# Interface mutations in a minibinder designed against YhaK

The target was the pirin-like protein YhaK from Escherichia coli O157:H7. Its site consisted mostly of loops rich in aromatic residues, with neighbouring strands contributing further nonpolar side chains and arginines.

Target sequence: MITTRTARQCGQADYGWLQARYTFSFGHYFDPKLLGYASLRVLNQEVLAPGAAFQPRTYPKVDILNVILDGEAEYRDSEGNHVQASAGEALLLSTQPGVSYSEHNLSKDKPLTRMQLWLDACPQRENPLIQKLALNMGKQHLIASPEGAMGSLQLRQQVWLHHIVLDKGESANFQLHGPRTYLQSIHGKFHALTHHEEKAALTCGDGAFIRDEANITLVADSPLRALLIDLPV

Starting 84-residue binder: GEEERLRKVREAMEELQRKIKENGIPPVKGLDNLSDEDIKSIADFFSELPDDDSDYAPLILMVPPDPKKGNPGSYQEFEVEIPR

A model of the two together, with the target as the first chain:
């Protein structure tokens, strides 16, 4: 079953230093029907103005995945780590009790644009505080997984995340690990096909909830960049 | 039963609103005046979480102090326990 979540339906914020689109309830956007989807609690597209920063703070027990779309970010923690990520990279923060984190756009004249996901973390797992990966910009790239398969970022949750780049008319097929998947277009148009020939058409910035599907095929109707977030029960 | 669970969910959401107000944060739009349908939606989300031994799970809301101006890079975390 496919249910669309259009970009227009998402929460919007503009604080000057930050422009944001919120897929789920976050900040001053609250919708009781949109608290998350399985272990996916946050899916935000944000633009940080030059010189802007999220100040240091502690987080709930989550994995925070940042996909840098444009510009450069620096991530800092209270353990003294400073790690940069640029467009075409993904950076994972595995938050720890008592550790604070900040996110900085150190450019004086260029905005930072990134997608950010928060995934509930299994409390028994111990991972490196910060991990980084270069996106290969291929048709489908496993960028995060529970065991770090194929050099992917290692998560503290049963989640498989693919970064997808398709030319117009290209397709990709995914075998899903469980009953829930979230699709997010970063840009481009596509349609999703199920085993039962159910179709959903999506445009730039749209997403979709997928439930009770063993596999899905994506077909690009224009040049597509997307995330597929496979969220078993 | 279900009526008791929904009542506990409403009480938790009222506590969340109280915590936000007591910290001087302006009201979060959509958090006020939750209908019975809204309470049901919240309850259903938490009932669908993966099975474990806990009867409760946290609802966490990250709220900046001023919705119209934004405090550069600052969010406050507010948490309540929701019955599963």
């Amino acid at each position: 079953m496919i249910t669309t979540r259009t970009a227009r339906q998402c929460g919007q914020a503009d604080y000057g230093w930050l422009q944001a689109r919120y897929t789920f309830s976050f900040g001053h956007y609250f919708d009781p029907k949109l608290l998350g989807y399985a272990s996916l609690r946050v899916l935000n597209q944000e633009v940080l103005a030059p010189g802007a920063a999220f100040q240091p703070r502690t987080y709930p027990k989550v994995d925070i995945l940042n996909v840098i779309l444009d510009g450069e970010a620096e991530y800092r923690d209270s353990e003294g780590n400073h790690v940069q990520a640029s467009a075409g990279e993904a950076l994972l923060l595995s938050t720890q009790p008592g550790v604070s984190y900040s996110e900085h756009n150190l450019s004086k004249d260029k905005p930072l644009t990134r997608m950010q996901l928060w995934l509930d973390a299994c409390p028994q797992r111990e991972n490196p505080l910060i991990q980084k990966l270069a996106l290969n910009m291929g048709k489908q790239h496993l960028i995060a997984s529970p065991e770090g398969a194929m050099g992917s970022l290692q998560l503290r949750q049963q989640v498989w995340l693919h970064h997808i780049v398709l030319d117009k008319g290209e397709s990709a097929n995914f075998q899903l690990h469980g009953p829930r998947t979230y699709l997010q277009s970063i840009h481009g148009k596509f349609h999703a096909l199920t085993h039962h020939e159910e179709k959903a058409a999506l445009t730039c910035g749209d997403g979709a909830f997928i439930r009770d599907e063993a596999n899905i095929t994506l077909v690009a109707d224009s040049p597509l960049r997307a995330l597929l977030i496979d969220l078993p029960v | 039963g279900e009526e008791e669970r929904l009542r506990k969910v409403r009480e938790a959401m009222e506590e969340l609103q109280r915590k936000i107000k007591e910290n001087g944060i302006p009201p979060v739009k959509g958090l006020d005046n939750l209908s019975d349908e809204d309470i049901k939606s919240i309850a259903d989300f938490f009932s669908e979480l993966p099975d474990d031994d806990s009867d409760y799970a946290p609802l966490i809301l990250m709220v900046p102090p001023d919705p119209k101006k934004g405090n550069p890079g600052s969010y406050q975390e507010f948490e309540v326990e929701i019955p599963r």

All structures and binding outcomes described here were computed rather than measured. Initially, the binder's second helix lay against target P32 and L35, its first strand against F26 and H28, and the following loop against W17 and F54. Each variant was compared with its parent, the best design up to that point.

## I42L and I60F

Binder I42, in helix 2, contacted target P32 and L35, while I60, in strand 1, met target P60. With I42L and I60F, predicted binding came out weaker than for the parent, which was retained. L42 kept the same partners and F60 additionally reached target R41 and W118, but binder M13 lost target F30. The bulkier ring may have shifted the interface, although neither mutation was tested alone.

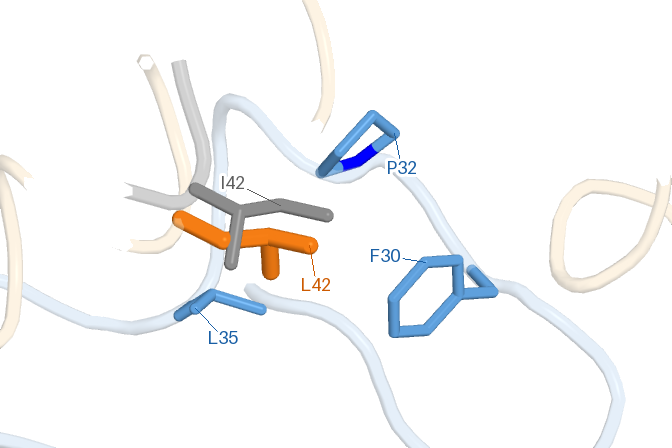
I42L near target F30, P32 and L35, with the old side chain gray, the new one orange and target residues blue. Here and below, any dashes link polar atoms that lie close in one sampled model; only those that persist from model to model count as bonds in the text.

## E37Q and F45Y

In helix 2, E37 had no persistent target contact, and F45 rested against target L35, G36 and R41. When both mutations were applied, predicted binding stayed flat, and neither was kept. The Y45 hydroxyl allowed hydrogen bonds to target R41 and the A38 backbone, which perhaps only repaid the cost of removing it from water.

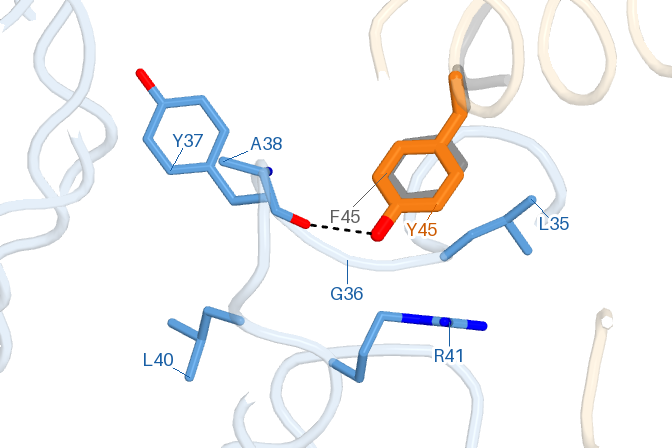
F45Y near target L35, G36, A38 and R41.

## Q17K, P26G, G73N and Y75F

Q17, in helix 1, lacked a lasting contact, and loop residue P26 grazed target H28. In the later loop, G73 formed backbone hydrogen bonds with target A53 and Q55, while Y75 hydrogen-bonded to target Y22 and touched F26 and F54. The predicted effect of these changes was a slightly tighter hold, and this variant became the parent.

F75 gave up the Y22 bond but added target W17, L18 and R57, suggesting that this largely aromatic pocket suited a nonpolar ring. N73 still bonded to target A53 and Q55 and now also to W17, while binder K29 gained backbone bonds with target H28 and F30. No single mutation could be credited.

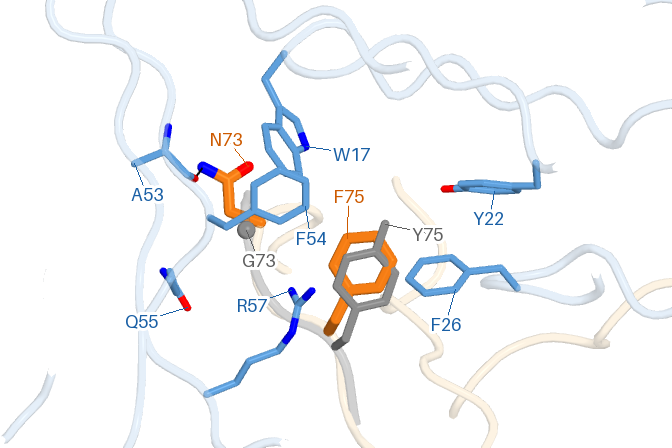
Y75F and G73N among target W17, Y22, F26, F54 and Q55.

## V28I and N73P

Loop residue V28 touched target H28, and N73 bonded to target W17, A53 and Q55. Predicted affinity registered as about level, so the parent stayed. I28 kept its partner, whereas P73, which cannot donate a hydrogen bond, only rested against target W17. The binder K29 bonds also disappeared, but new backbone bonds from binder P58 and N71 to target R41 and W17 may have compensated.

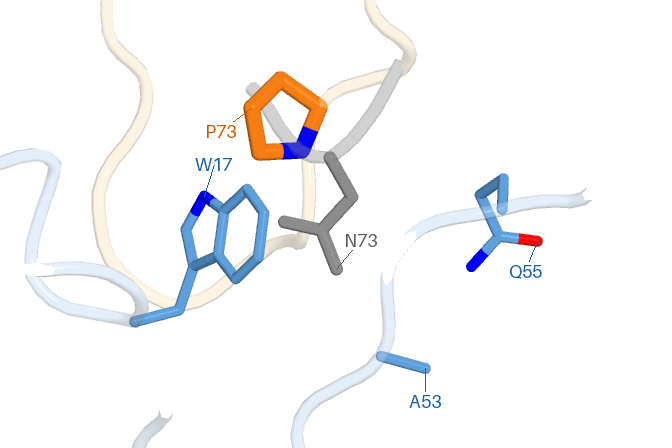
N73P beside target W17, A53 and Q55.

## N73W and E77H

N73 bridged target W17, A53 and Q55, while E77, in strand 2, skimmed target T58, Y59 and P60. For binding, the pair was predicted to be detrimental, and it was dropped. W73 spread onto target A52 but retained only its backbone hydrogen bond to Q55, and H77 settled against target P60. Either the lost bonds or the ring at position 77 could have been responsible.

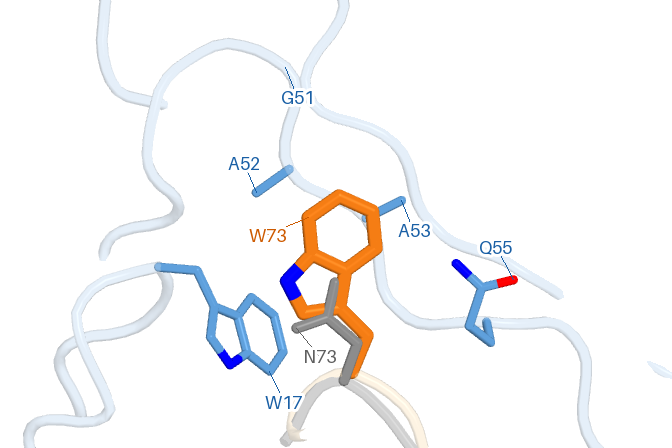
N73W beside target W17, A52, A53 and Q55.

## V28R and I42Y

V28 lay against target H28, and I42 against target P32 and L35. This variant was expected to bind far less tightly than the parent and was discarded. It could not be placed reliably on the target. A long charged side chain and a large ring plausibly fitted poorly where compact nonpolar residues had been.

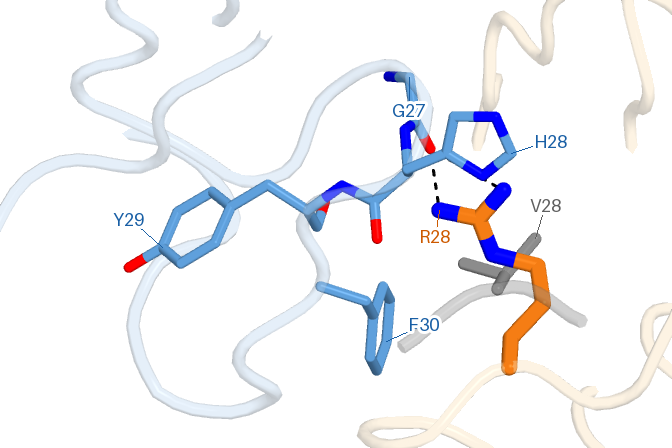
V28R with target G27, H28, Y29 and F30.

## I25S and N73W

Loop residue I25 lightly touched target H28, and N73 engaged target W17, A53 and Q55. With I25S and N73W, computed binding came out about equal to that of the parent, which was kept. W73 repeated its earlier contacts, and the S25 backbone bonded to target H28. Thus E77H may have caused the earlier decline, or I25S may have offset a tryptophan penalty here.

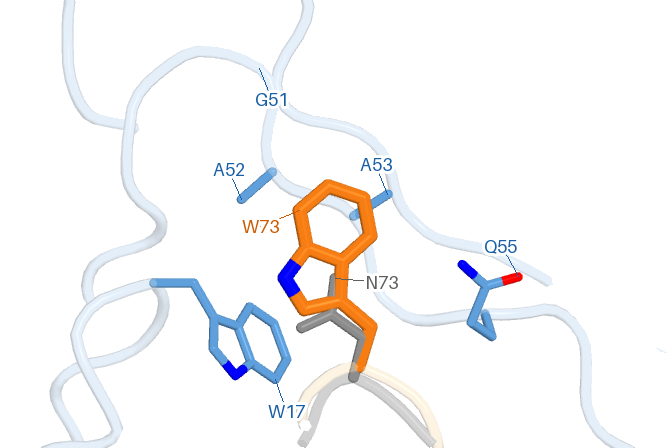
N73W with target W17, G51, A52, A53 and Q55.

## D32E and E77P

Loop residue D32 had no stable target partner, and E77 only brushed target T58, Y59 and P60. When these mutations were applied, predicted binding went up, and both were carried forward. E32 remained unengaged and P77 merely grazed target T58, while binder F75 gained target Y15. Proline restricts the backbone and might have steadied the segment carrying F75, but its effect was not isolated.

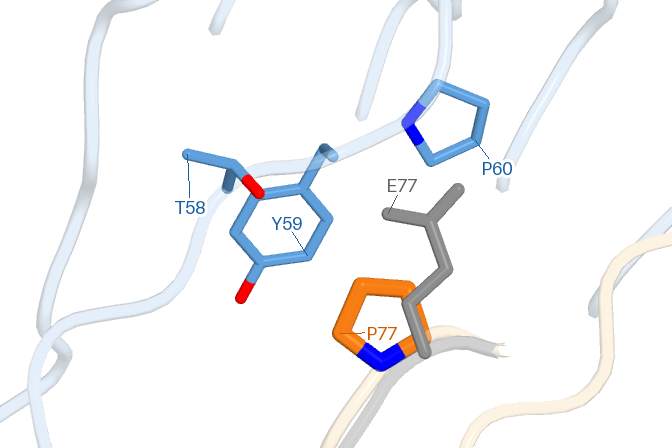
E77P near target T58, Y59 and P60.

## K19L, Q76R, E79T and E81Q

Neither K19, in helix 1, nor the three strand 2 residues touched the target consistently. The changes left the modelled hold neither tighter nor looser and were not adopted. The replacements also stayed off the interface. Binder N73 lost its bonds to target A53 and Q55 without evident cost.

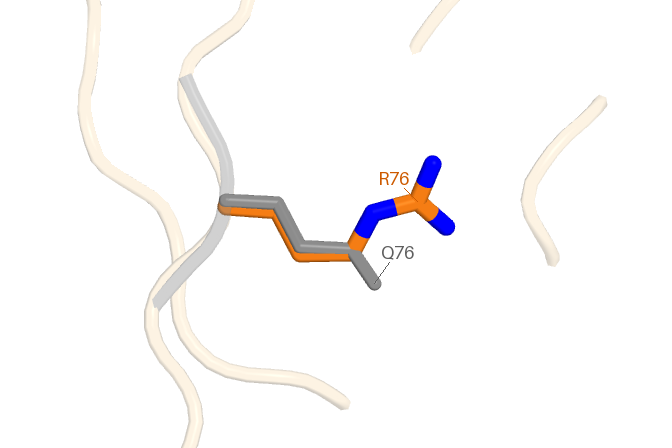
Q76R, with no target residue close enough to be drawn.

## S41Q and P72F

S41, in helix 2, contacted target K33, and loop residue P72 leaned on target W17. Predicted affinity registered a fall, leaving the parent in place. Both replacements kept those partners, and F72 added target A52. However, binder N73 lost target W17 while bonding to R57, and binder M62 lost target R57. Removing the rigid proline may have rearranged the loop unfavourably.

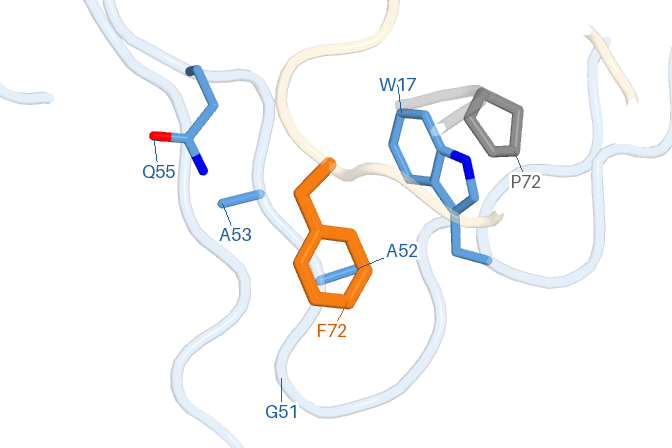
P72F near target W17, A52 and Q55, with the old binder laid onto the new pose.

## I25N, V28N, V63N and F75Y

V28, strand 1 residue V63 and, marginally, I25 touched target H28, while F75 occupied the aromatic pocket. For binding, this set was predicted to be severely detrimental, and it was rejected. No dependable bound arrangement emerged, possibly because two nonpolar patches became more polar at once.

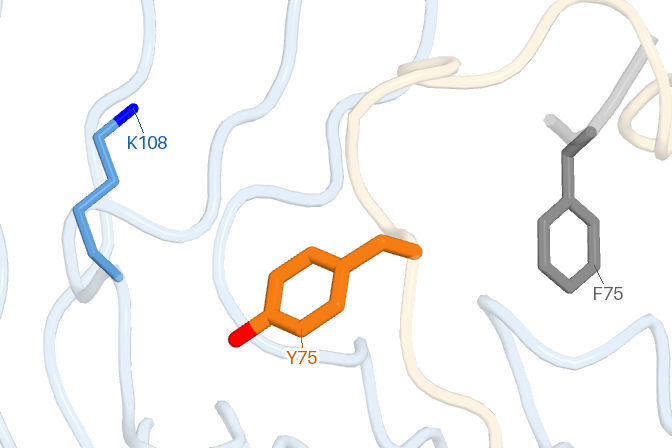
F75Y near target K108, with the old binder superposed on the new pose.

## I20L, S54D, N73L and F75Y

I20, in helix 1, and loop residue S54 had no regular contacts. N73 bonded to target A53 and Q55, and F75 sat among target Y15, W17, L18, F26, F54 and R57. The variant was expected to bind less tightly than the parent and was not retained. L73 only touched target Q55. Y75 bonded to target Y22 and E46 but lost Y15, W17 and R57, suggesting that satisfying the hydroxyl drew the ring away from those partners.

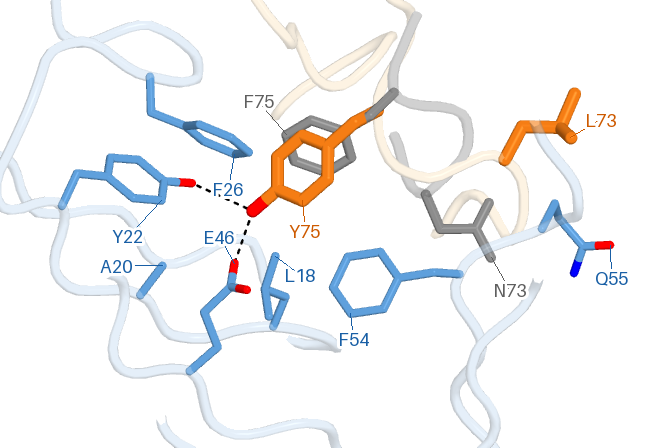
F75Y and N73L among target Y22, F26, E46, F54 and Q55.

## F46M, L61H, M62D and N73W

F46, in helix 2, met target L35, and N73 lay against target W17. In strand 1, L61 contacted target S25, F26 and F30, and M62 contacted target F26, R57 and W118. With these mutations, predicted binding came out far weaker, and the parent stood. The binder's placement became uncertain. Burying histidine and a charged aspartate against aromatic residues was a likely cause.

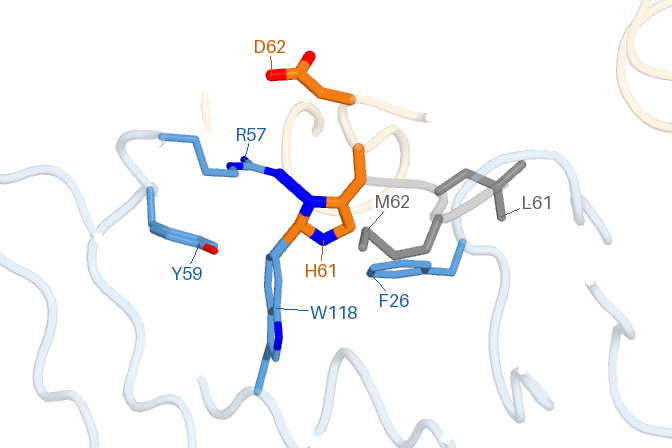
L61H and M62D near target F26, R57, Y59 and W118, with the old binder overlaid on the new pose.

## M13F, L31V, D38L and P72L

M13, in helix 1, and loop residue L31 both touched target F30. D38, in helix 2, met target P32, and P72 met target W17. When all four were replaced, predicted binding dropped sharply, and the variant was discarded. The first three positions kept their partners and L38 added target K33, but L72 disengaged. Binder V28 also lost target H28, and binder L61 lost target F26 and F30. Altered side-chain shapes around F30, the loss of proline, or both may have disturbed the fit.

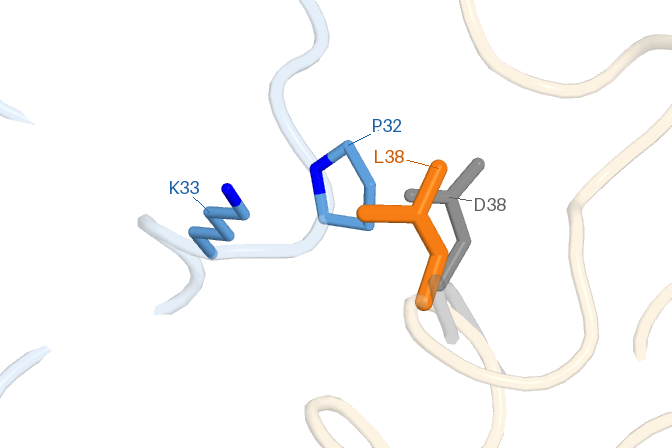
D38L beside target P32 and K33.

## I25H and E79T

I25 made glancing contact with target H28, and E79 had no consistent partner. These changes slightly tightened the predicted hold and were kept. Neither new residue engaged the target steadily. The binder P27 backbone bonded to target H28 and binder V28 gained target F30, while binder L34 and V63 lost target P32 and H28. Because E79T had appeared in a neutral variant, loop adjustment by I25H was a plausible but unproven explanation.

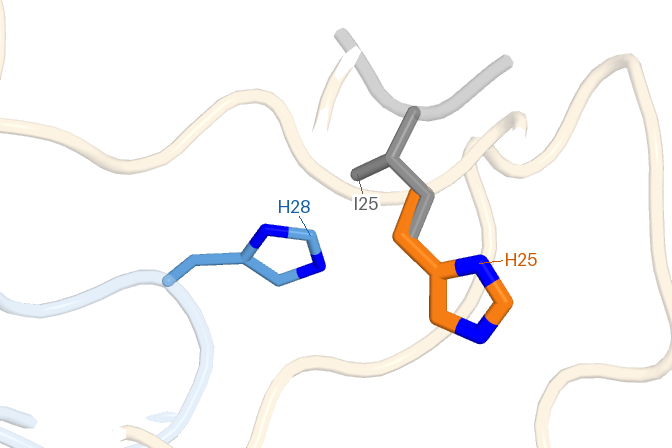
I25H near target H28.

## What the predictions favoured at this site

The best design carried Q17K, I25H, P26G, D32E, G73N, Y75F, E77P and E79T. It had a confidently modelled interface and was predicted to bind far better than the starting binder.

Final sequence: GEEERLRKVREAMEELKRKIKENGHGPVKGLENLSDEDIKSIADFFSELPDDDSDYAPLILMVPPDPKKGNPNSFQPFTVEIPR

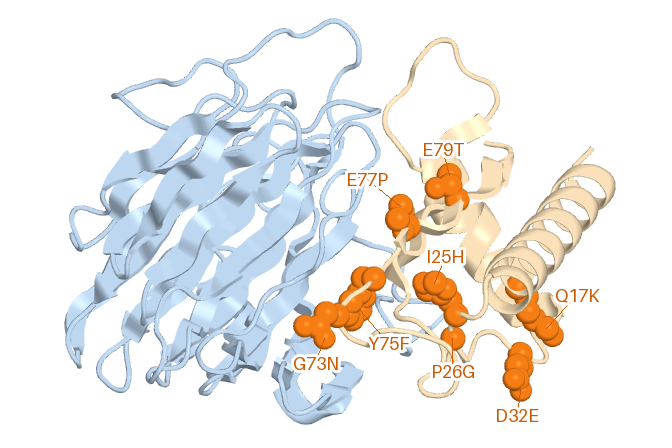
The final complex, with the target pale blue, the binder pale orange and side chains that differ from the start as orange spheres.

The predictions favoured a nonpolar centre, with binder L61 and M62 against target F26, and phenylalanine at position 75 among target Y15, W17, F26 and F54. Aliphatic side chains at binder positions 13, 28 and 31 surrounded target F30, while binder I42, F45 and F46 covered target L35. Polar support came from backbone bonds at binder K29 and M62, asparagine at 73, and a salt bridge from binder E48 to target R180. Proline at 72 and 77 accompanied the better predictions, and position 73 tolerated some substitution.

The mutations to avoid, although tested only in combination, were polar or charged residues at binder positions 28, 61 and 62, a large ring at 42, reshaping around target F30, and replacement of binder P72. Added bulk or extra hydrogen bonds did not reliably improve predicted binding.